Student: The target is a tetratricopeptide repeat protein from a Candidatus Melainabacteria bacterium: MTGSVEPTIEERLQRALATLMEMVGDDHPHTALAQMRLGDYYYERAHYSKCHPYYVSVLEKHQKLYGMDTIETAMATHKLALLYHVLEKYDLAEPLYNEALRVLRKERGDYHADVLGVLKDFATMLQMTNRDAEAQELLNFAQDHLSGRWKTIPYEA

The starting binder is a nanobody, numbered sequentially along its chain: QVQLQESGGGLVQPGGSLRLSCAASGSIVLILQMGWYRQTPGNQRELVATITALGKINYADSLKGRFTISRENAENTVYLQMNSLKPEDTAIYYCKYIVALPGGSTDLYWGQGTQVTVSS

Predicted structure:
């Protein structure tokens, strides 16, 4: 007999996804959201190999459901970029950061929190790869909207 | 939030050694990079050494062989072993962390700096 104890967070998320798959199918916004929640759960615990297939699937579903040039797709693109960034797969992360920025700047404007979030994540990657001047250039236009520790990236290498 | 605590600075004679440490506390998913930078008056901070989550190390070319960066994962601590110190190494030394935070973001944090003085 199973189920006599409270399910874990992971088990609840897995059940929610399975239920949505059965009720509304794979290509549905609620199914994509359930996959994103599982991906986020694994990301928060640094279980990146388990995270990756969910973030890829969410991006593919958002592209199909919402189109390539939408906020929903750009946000999924950002999540996948960050995943590759923390895996130190910078060649895979960089084009995704640029694509997310392209769409979000167009849809939200240059100073929206969503745009600043992508800029900060991309800038940290540039600093990790000894591209500090590029990180500074990326952030220059938004200096008035950044905290003090981000207002000036302090040096040349 | 994340807080950094630096220690190990001070006054030392030429040829001496110091070991700097910097510990991070707070809610962190992963420390992506730990590093040491230094700054003299009138100049920008310059790279000393960095180490990534996967263990990739980078040193400033001029410091290669004299300084060693290392990390202690269990305590979120980075070290800088500085040997054969010269008066030119006199500076404020800063630790810097780049971290992945809960909620799917990254951020950077600087320590307050610790003075290293190499005197005759």
């Amino acid at each position: 007999m199973t189920g006599s104890v409270e399910p874990t967070i992971e088990e609840r998320l897995q059940r929610a996804l399975a239920t949505l798959m059965e009720m509304v199918g794979d290509d549905h916004p609620h199914t994509a959201l359930a996959q994103m929640r599982l991906g986020d759960y694994y990301y928060e615990r640094a279980h990146y190999s388990k995270c990756h297939p969910y973030y890829v699937s969410v991006l593919e579903k958002h592209q199909k459901l919402y189109g390539m040039d939408t906020i929903e797709t750009a946000m999924a693109t950002h999540k996948l970029a960050l995943l590759y960034h923390v895996l130190e797969k910078y060649d895979l992360a960089e084009p995704l950061y640029n694509e997310a920025l392209r769409v979000l700047r167009k849809e939200r404007g240059d100073y929206h929190a969503d745009v600043l979030g992508v800029l900060k994540d991309f800038a940290t990657m540039l600093q990790m790869t000894n591209r500090d001047a590029e990180a500074q250039e990326l952030l220059n236009f938004a200096q008035d909207h950044l905290s003090g520790r981000w207002k000036t990236i302090p040096y040349e290498a | 939030q994340v807080q950094l605590q630096e220690s190990g600075g001070g006054l030392v004679q030429p040829g001496g050694s110091l070991r700097l440490s910097c510990a991070a506390s707070g809610s962190i998913v992963l420390i992506l990079q730990m590093g040491w930078y230094r700054q003299t008056p009138g100049n920008q901070r310059e790279l000393v050494a960095t180490i990534t989550a996967l263990g990739k190390i980078n040193y400033a070319d001029s410091l290669k062989g004299r300084f060693t960066i290392s990390r202690e994962n269990a305590e979120n601590t980075v070290y800088l072993q500085m040997n054969s110190l010269k008066p030119e190494d006199t500076a404020i030394y800063y630790c810097k962390y780049i971290v992945a935070l809960p909620g799917g973001s990254t951020d950077l944090y600087w320590g307050q700096g610790t003075q290293v003085t190499v005197s005759s």

Where do they meet?

Tutor: On a mostly helical target surface that includes Tyr43, Tyr48, Val86, Asp121, Thr124, Met128, Arg149 and Trp150, with Glu88 in a loop. All structures and binding outcomes here come from prediction, not measurement. Each trial is compared with the parent sequence, the best design so far.

Student: What happens with Leu32→Gly, Asp107→Pro and Tyr109→Arg in the binder?

Tutor: The variant underperforms badly in silico, with no reliable pose. In the parent, CDR1's Leu32 rests on target Val86 and Met128, while CDR3's Asp107 and Tyr109 both engage target Arg149. Lost hydrophobic bulk, a lost charge pair or repulsion between arginines could each contribute.

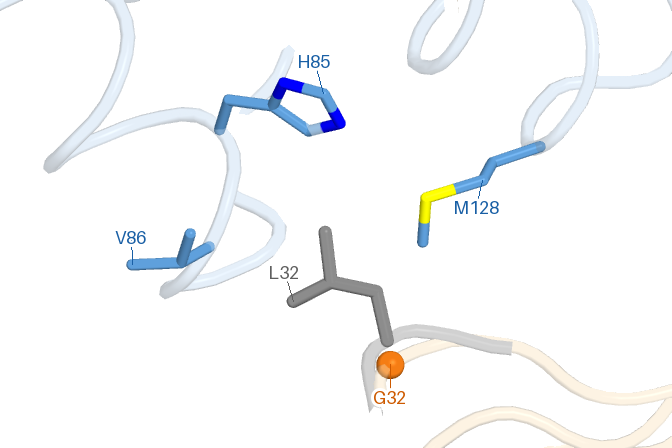
Leu32→Gly overlaid on the parent pose near target Val86 and Met128, with the old side chain gray, the new orange and the target blue. Only one of the repeated predictions is pictured each time, with dashes for its possible hydrogen bonds; only those that persist from model to model count as bonds in the text.

Student: And Ala100→Arg with Gly103→Thr, in CDR3?

Tutor: This is expected to be a stronger binder, and it becomes the parent sequence. Ala100 only grazed the target. Arg100 lies against target Tyr43 and hydrogen-bonds to Tyr43, Tyr48 and the backbone of Tyr43 and Glu44. Position 103 gives up its backbone bond to Glu44. Arginine's reach and multiple donors plausibly explain the gain, though the pair isn't separated.

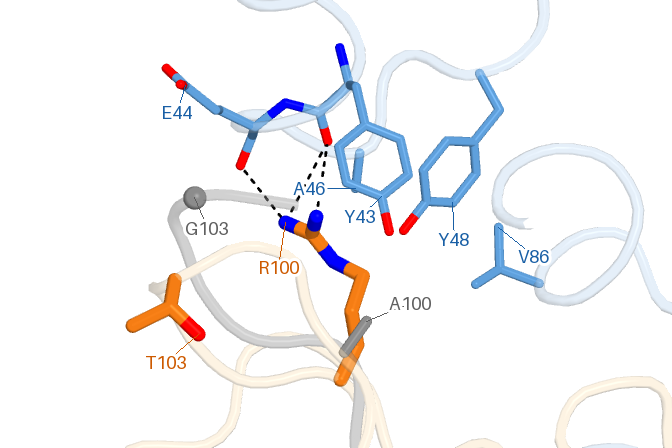
Ala100→Arg and Gly103→Thr near target Tyr43, Glu44 and Tyr48.

Student: What about Leu54→Thr, Lys56→Ala and Arg100→Met?

Tutor: They underperform heavily in silico, leaving the pose uncertain. CDR2's Leu54 held target Glu88 through packing and a backbone hydrogen bond, whereas Lys56 hardly reached it. Methionine is long but lacks Arg100's side-chain donors. No single replacement can be blamed.

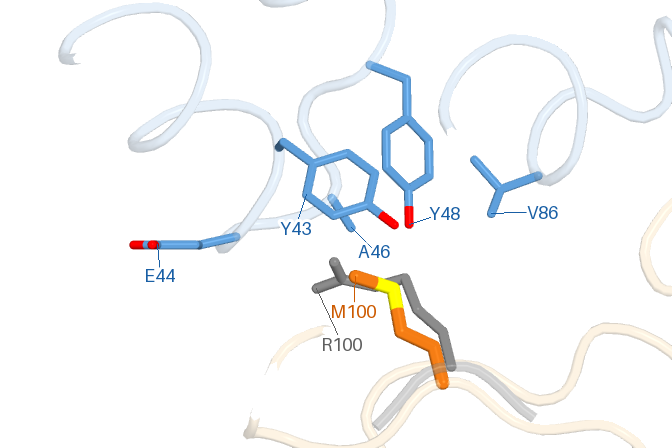
Arg100→Met overlaid on the parent pose near target Tyr43, Glu44 and Tyr48.

Student: How does Leu54→Ile fare alone?

Tutor: A much weaker binder is expected. Ile54 still leans on target Glu88, but the backbone hydrogen bonds to it from binder positions 53 and 54 disappear. Isoleucine branches closer to the main chain, which may disturb how this loop sits.

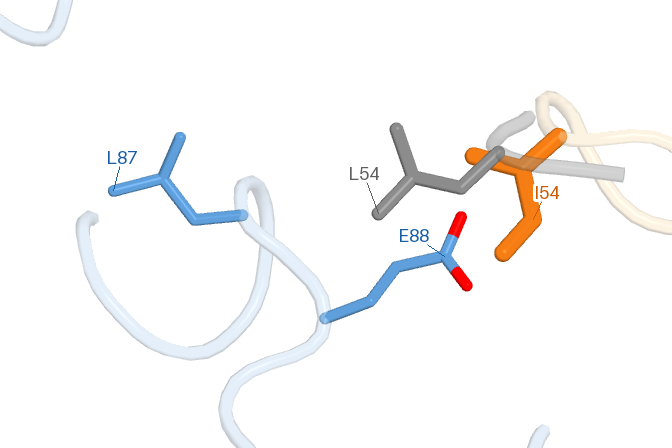
Leu54→Ile beside target Leu87 and Glu88.

Student: What does Leu30→Glu do in CDR1?

Tutor: It outperforms in silico and is carried forward. Leucine simply packed against target Tyr48, whereas glutamate hydrogen-bonds to it, so a polar partner seems to suit this tyrosine. Elsewhere, binder Asp107 gains a salt bridge to target Lys120, and binder Leu108 settles against target Arg149.

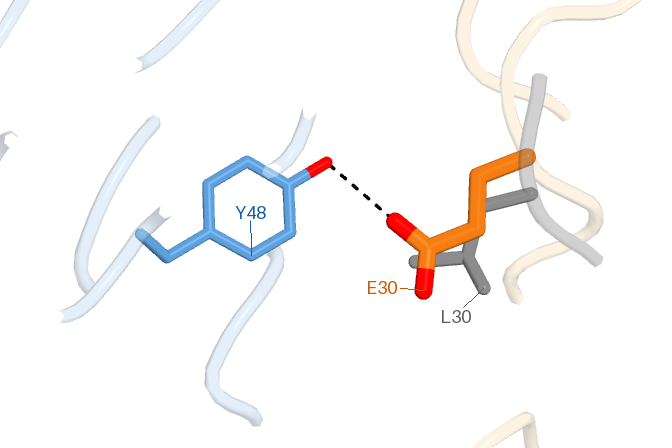
Leu30→Glu beside target Tyr48.

Student: And Met34→Ser, also in CDR1?

Tutor: Predicted binding is essentially unchanged, so the parent sequence stays. Neither side chain makes lasting contact with the target. Binder Asp107 loses its bridge to target Lys120, which suggests that this bridge matters little.

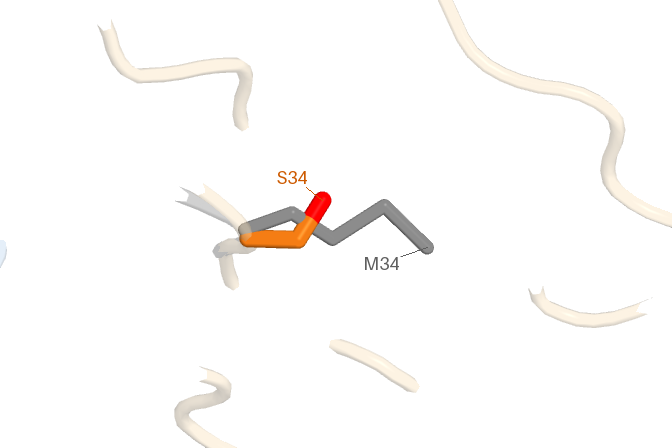
Met34→Ser, with no target residue close enough to be drawn.

Student: What comes of Asp107→Tyr?

Tutor: It is expected to be a far weaker binder, with no dependable pose. The aspartate paired with target Lys120 and Arg149 and hydrogen-bonded to Trp150. A bulky, neutral ring cannot form those salt bridges, and this positive patch probably favors a small acid.

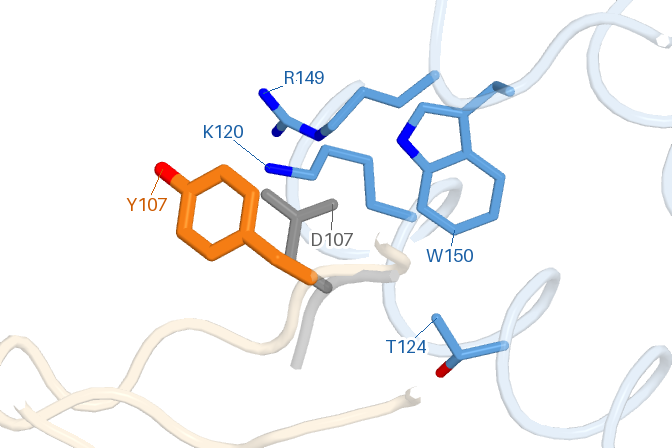
Asp107→Tyr overlaid on the parent pose near target Lys120, Arg149 and Trp150.

Student: Suppose we combine Gln33→Tyr, Ile98→Asn and Thr106→His?

Tutor: In silico, the combination underperforms severely and finds no clear placement. Gln33 hydrogen-bonded to the backbone of target Met128, Ile98 covered Thr124, Gln127 and Met128, and Thr106 hydrogen-bonded to Asp121 and Thr124. The two rings may crowd these contacts, and asparagine makes a hydrophobic position polar, but their effects can't be told apart.

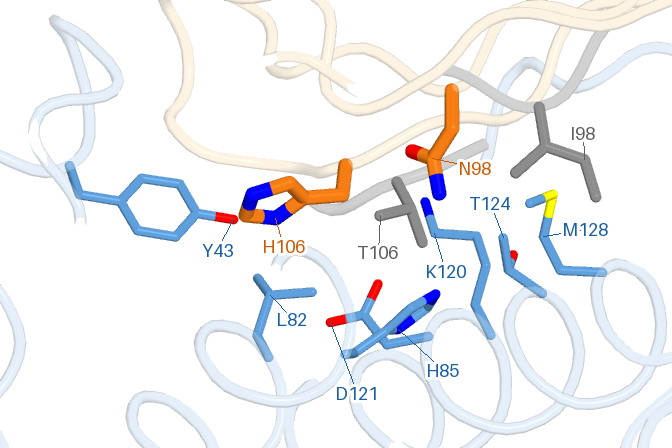
Thr106→His and Ile98→Asn near target Asp121, Thr124 and Met128.

Student: What about Thr52→Ile in CDR2?

Tutor: Expect a much weaker binder, as the prediction settles on no convincing pose. Thr52 both packed against target Glu88 and hydrogen-bonded to it. Isoleucine keeps the branching but swaps the hydroxyl for hydrocarbon, likely depriving the carboxylate of a partner.

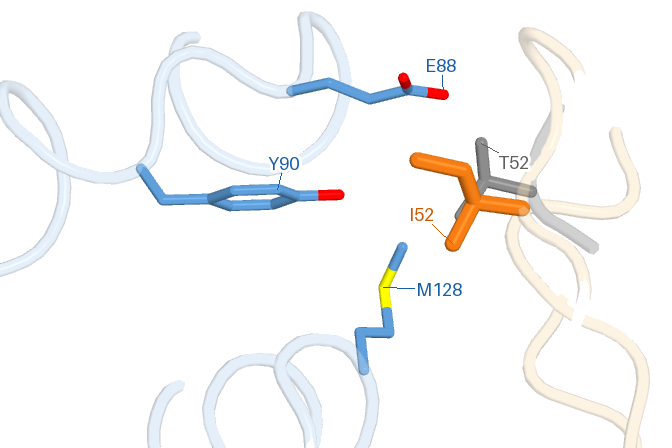
Thr52→Ile near target Glu88, Tyr90 and Met128.

Student: And Arg100→Tyr with Tyr109→Phe?

Tutor: The pair underperforms by a wide margin in silico, without a trustworthy pose. Phenylalanine keeps the ring that lay against target Arg149, while tyrosine can hardly reproduce Arg100's several bonds around target Tyr43 and Tyr48. That makes position 100 the likelier cause, though it isn't isolated.

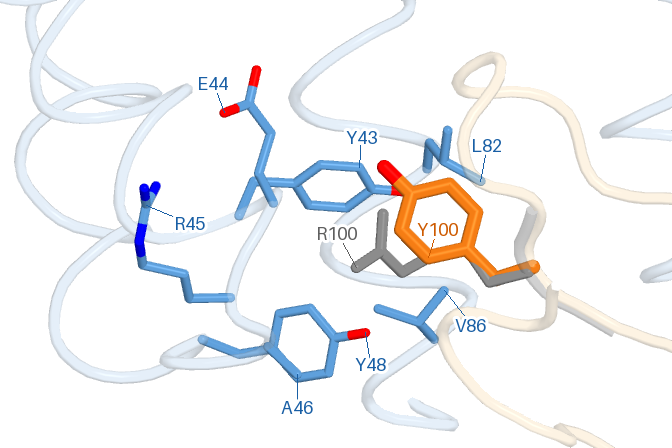
Arg100→Tyr overlaid on the parent pose near target Tyr43, Glu44 and Tyr48.

Student: How does Leu108→Pro do in CDR3?

Tutor: Predicted binding is far weaker. Leu108 packed against target Arg149 and Trp150 and made a backbone hydrogen bond to Arg149. Proline only brushes target Thr124 and Gln127, and neighboring Asp107 loses its bond to Trp150. Proline's missing amide hydrogen and constrained backbone may both be responsible.

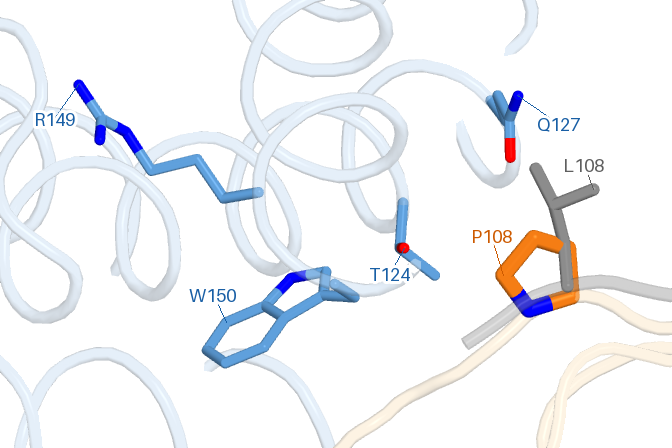
Leu108→Pro near target Thr124, Gln127, Arg149 and Trp150.

Student: What happens with Leu54→Phe and Ile98→Leu?

Tutor: They strongly underperform in silico, and the pose is unresolved. Both positions stay hydrophobic, so shape may be the issue, either against target Glu88 for position 54 or across Thr124, Gln127 and Met128 for position 98. Either replacement could account for it.

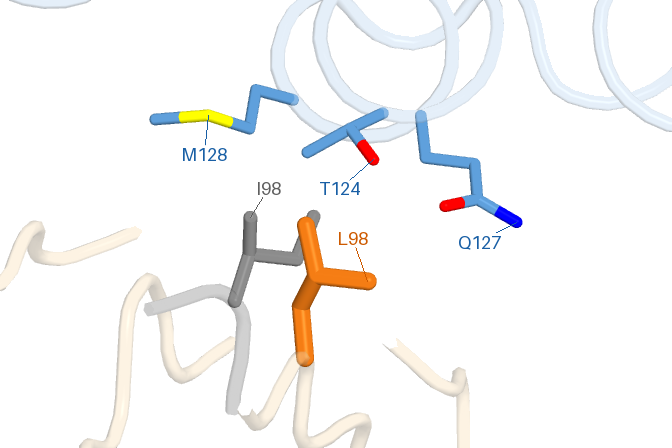
Ile98→Leu near target Thr124, Gln127 and Met128.

Student: And Val29→Leu, Lys56→Arg and Ser105→Pro?

Tutor: This variant is expected to be a stronger binder, and all three enter the parent sequence. Position 29 remains at the fringe of target Glu44. Where Lys56 scarcely met target Glu88, Arg56 packs against it, forms a salt bridge and bonds to its backbone. Ser105 skimmed target Leu82 and Asp121, whereas Pro105 rests on Gly117 and Lys120 and may stiffen CDR3. A few backbone bonds elsewhere are lost, and the credit can't be divided.

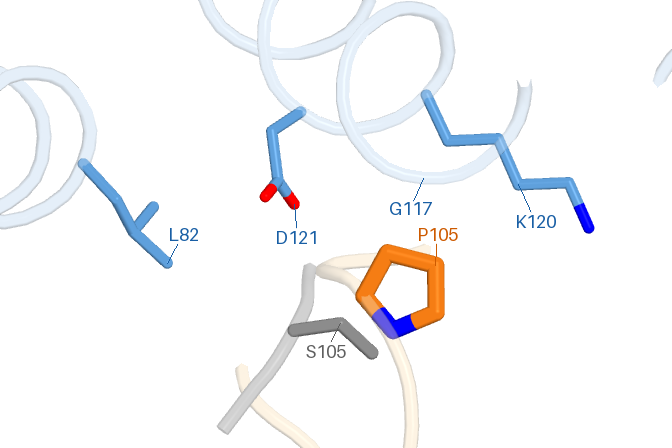
Ser105→Pro near target Leu82, Gly117, Lys120 and Asp121.

Student: What does Arg100→Leu do by itself?

Tutor: It underperforms drastically in silico, with no credible pose. Arg100 packed against target Tyr43 and Val86 while hydrogen-bonding to Tyr43 and Tyr48. Leucine offers only packing. Together with the methionine and tyrosine variants, this suggests the site wants long reach combined with several donors.

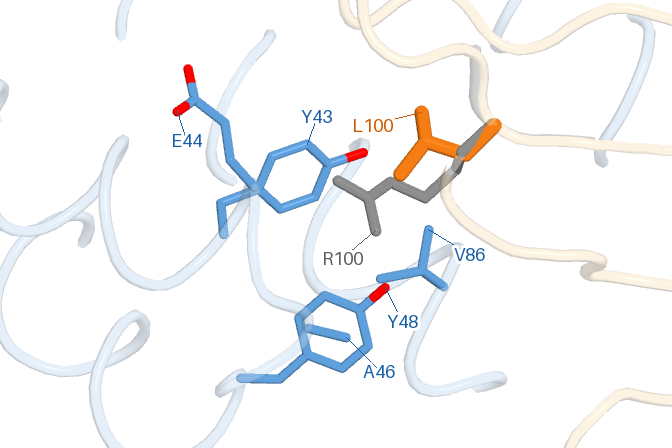
Arg100→Leu overlaid on the parent pose near target Tyr43, Tyr48 and Val86.

Student: How about Leu32→Trp?

Tutor: A far weaker binder is expected, and its position on the target is unclear. Leucine fitted against target Val86 and Met128. Tryptophan is hydrophobic too, but probably too large for that space.

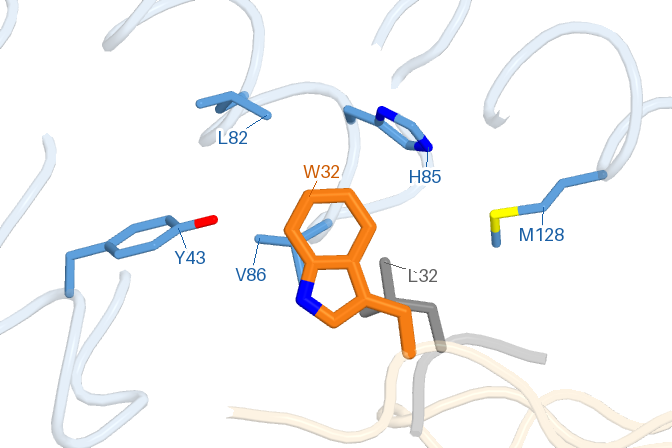
Leu32→Trp near target His85, Val86 and Met128.

Student: And Leu32→Val with Pro105→Gly?

Tutor: This pair underperforms in silico. The shorter valine keeps target Met128 but no longer reaches Val86. Glycine gives up proline's packing on target Gly117 and Lys120, and binder Arg56, Lys96 and Arg100 each lose a hydrogen bond. A looser fit at either position could explain the decline.

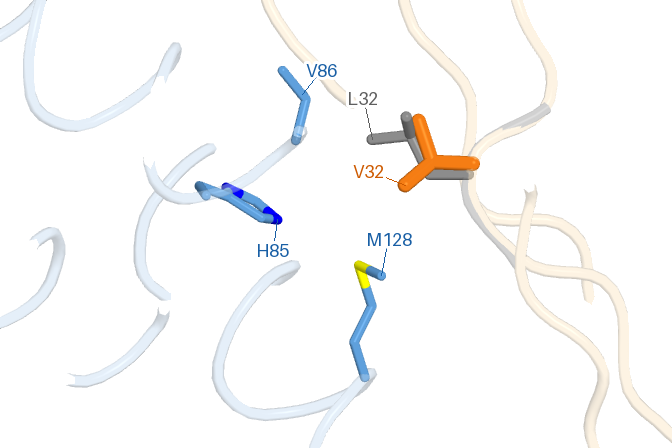
Leu32→Val near target His85, Val86 and Met128.

Student: What about Gln33→Ala, Thr52→His and Leu108→Thr?

Tutor: The result is expected to be a much weaker binder, lacking a well-defined pose. Alanine cannot supply Gln33's side-chain bond to target Met128, histidine is bulkier than Thr52 beside Glu88, and threonine offers Trp150 less hydrophobic surface than Leu108. Their separate costs are unknown.

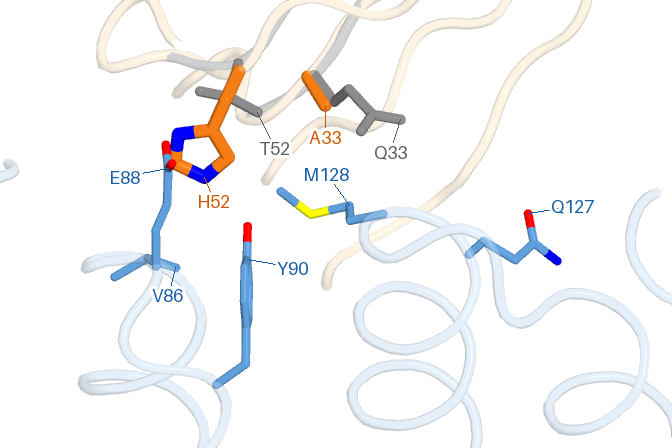
Thr52→His and Gln33→Ala overlaid on the parent pose near target Glu88 and Met128.

Student: Which design comes out best overall?

Tutor: The one carrying Val29→Leu, Leu30→Glu, Lys56→Arg, Ala100→Arg, Gly103→Thr and Ser105→Pro. It far outperforms the starting nanobody in silico, with a confidently predicted interface: QVQLQESGGGLVQPGGSLRLSCAASGSILEILQMGWYRQTPGNQRELVATITALGRINYADSLKGRFTISRENAENTVYLQMNSLKPEDTAIYYCKYIVRLPTGPTDLYWGQGTQVTVSS

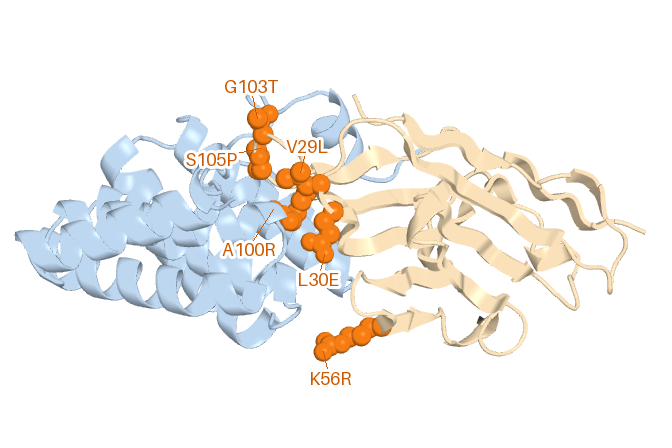
The whole final complex, with the target pale blue, the binder pale orange and side chains that differ from the start as orange spheres.

Student: So what does this target want from a binder?

Tutor: The predictions favor polar partners for its tyrosines, with binder Arg100 at Tyr43 and Tyr48, and Glu30 at Tyr48. Target Glu88 suits Thr52's hydroxyl, Leu54's shape and probably Arg56's charge. The hydrophobic patch at target Val86 and Met128 favors a medium-sized Leu32, with Ile98 and Gln33 alongside. In CDR3, Asp107 supplies an acid and Leu108 a hydrophobic side chain and backbone bond at target Arg149 and Trp150. Pro105 and Thr106 also hold contacts, though neither is tested alone.

The predictions argue against large rings at binder positions 32 and 107, hydrophobic replacements at 52 and 100, isoleucine at 54 and proline at 108.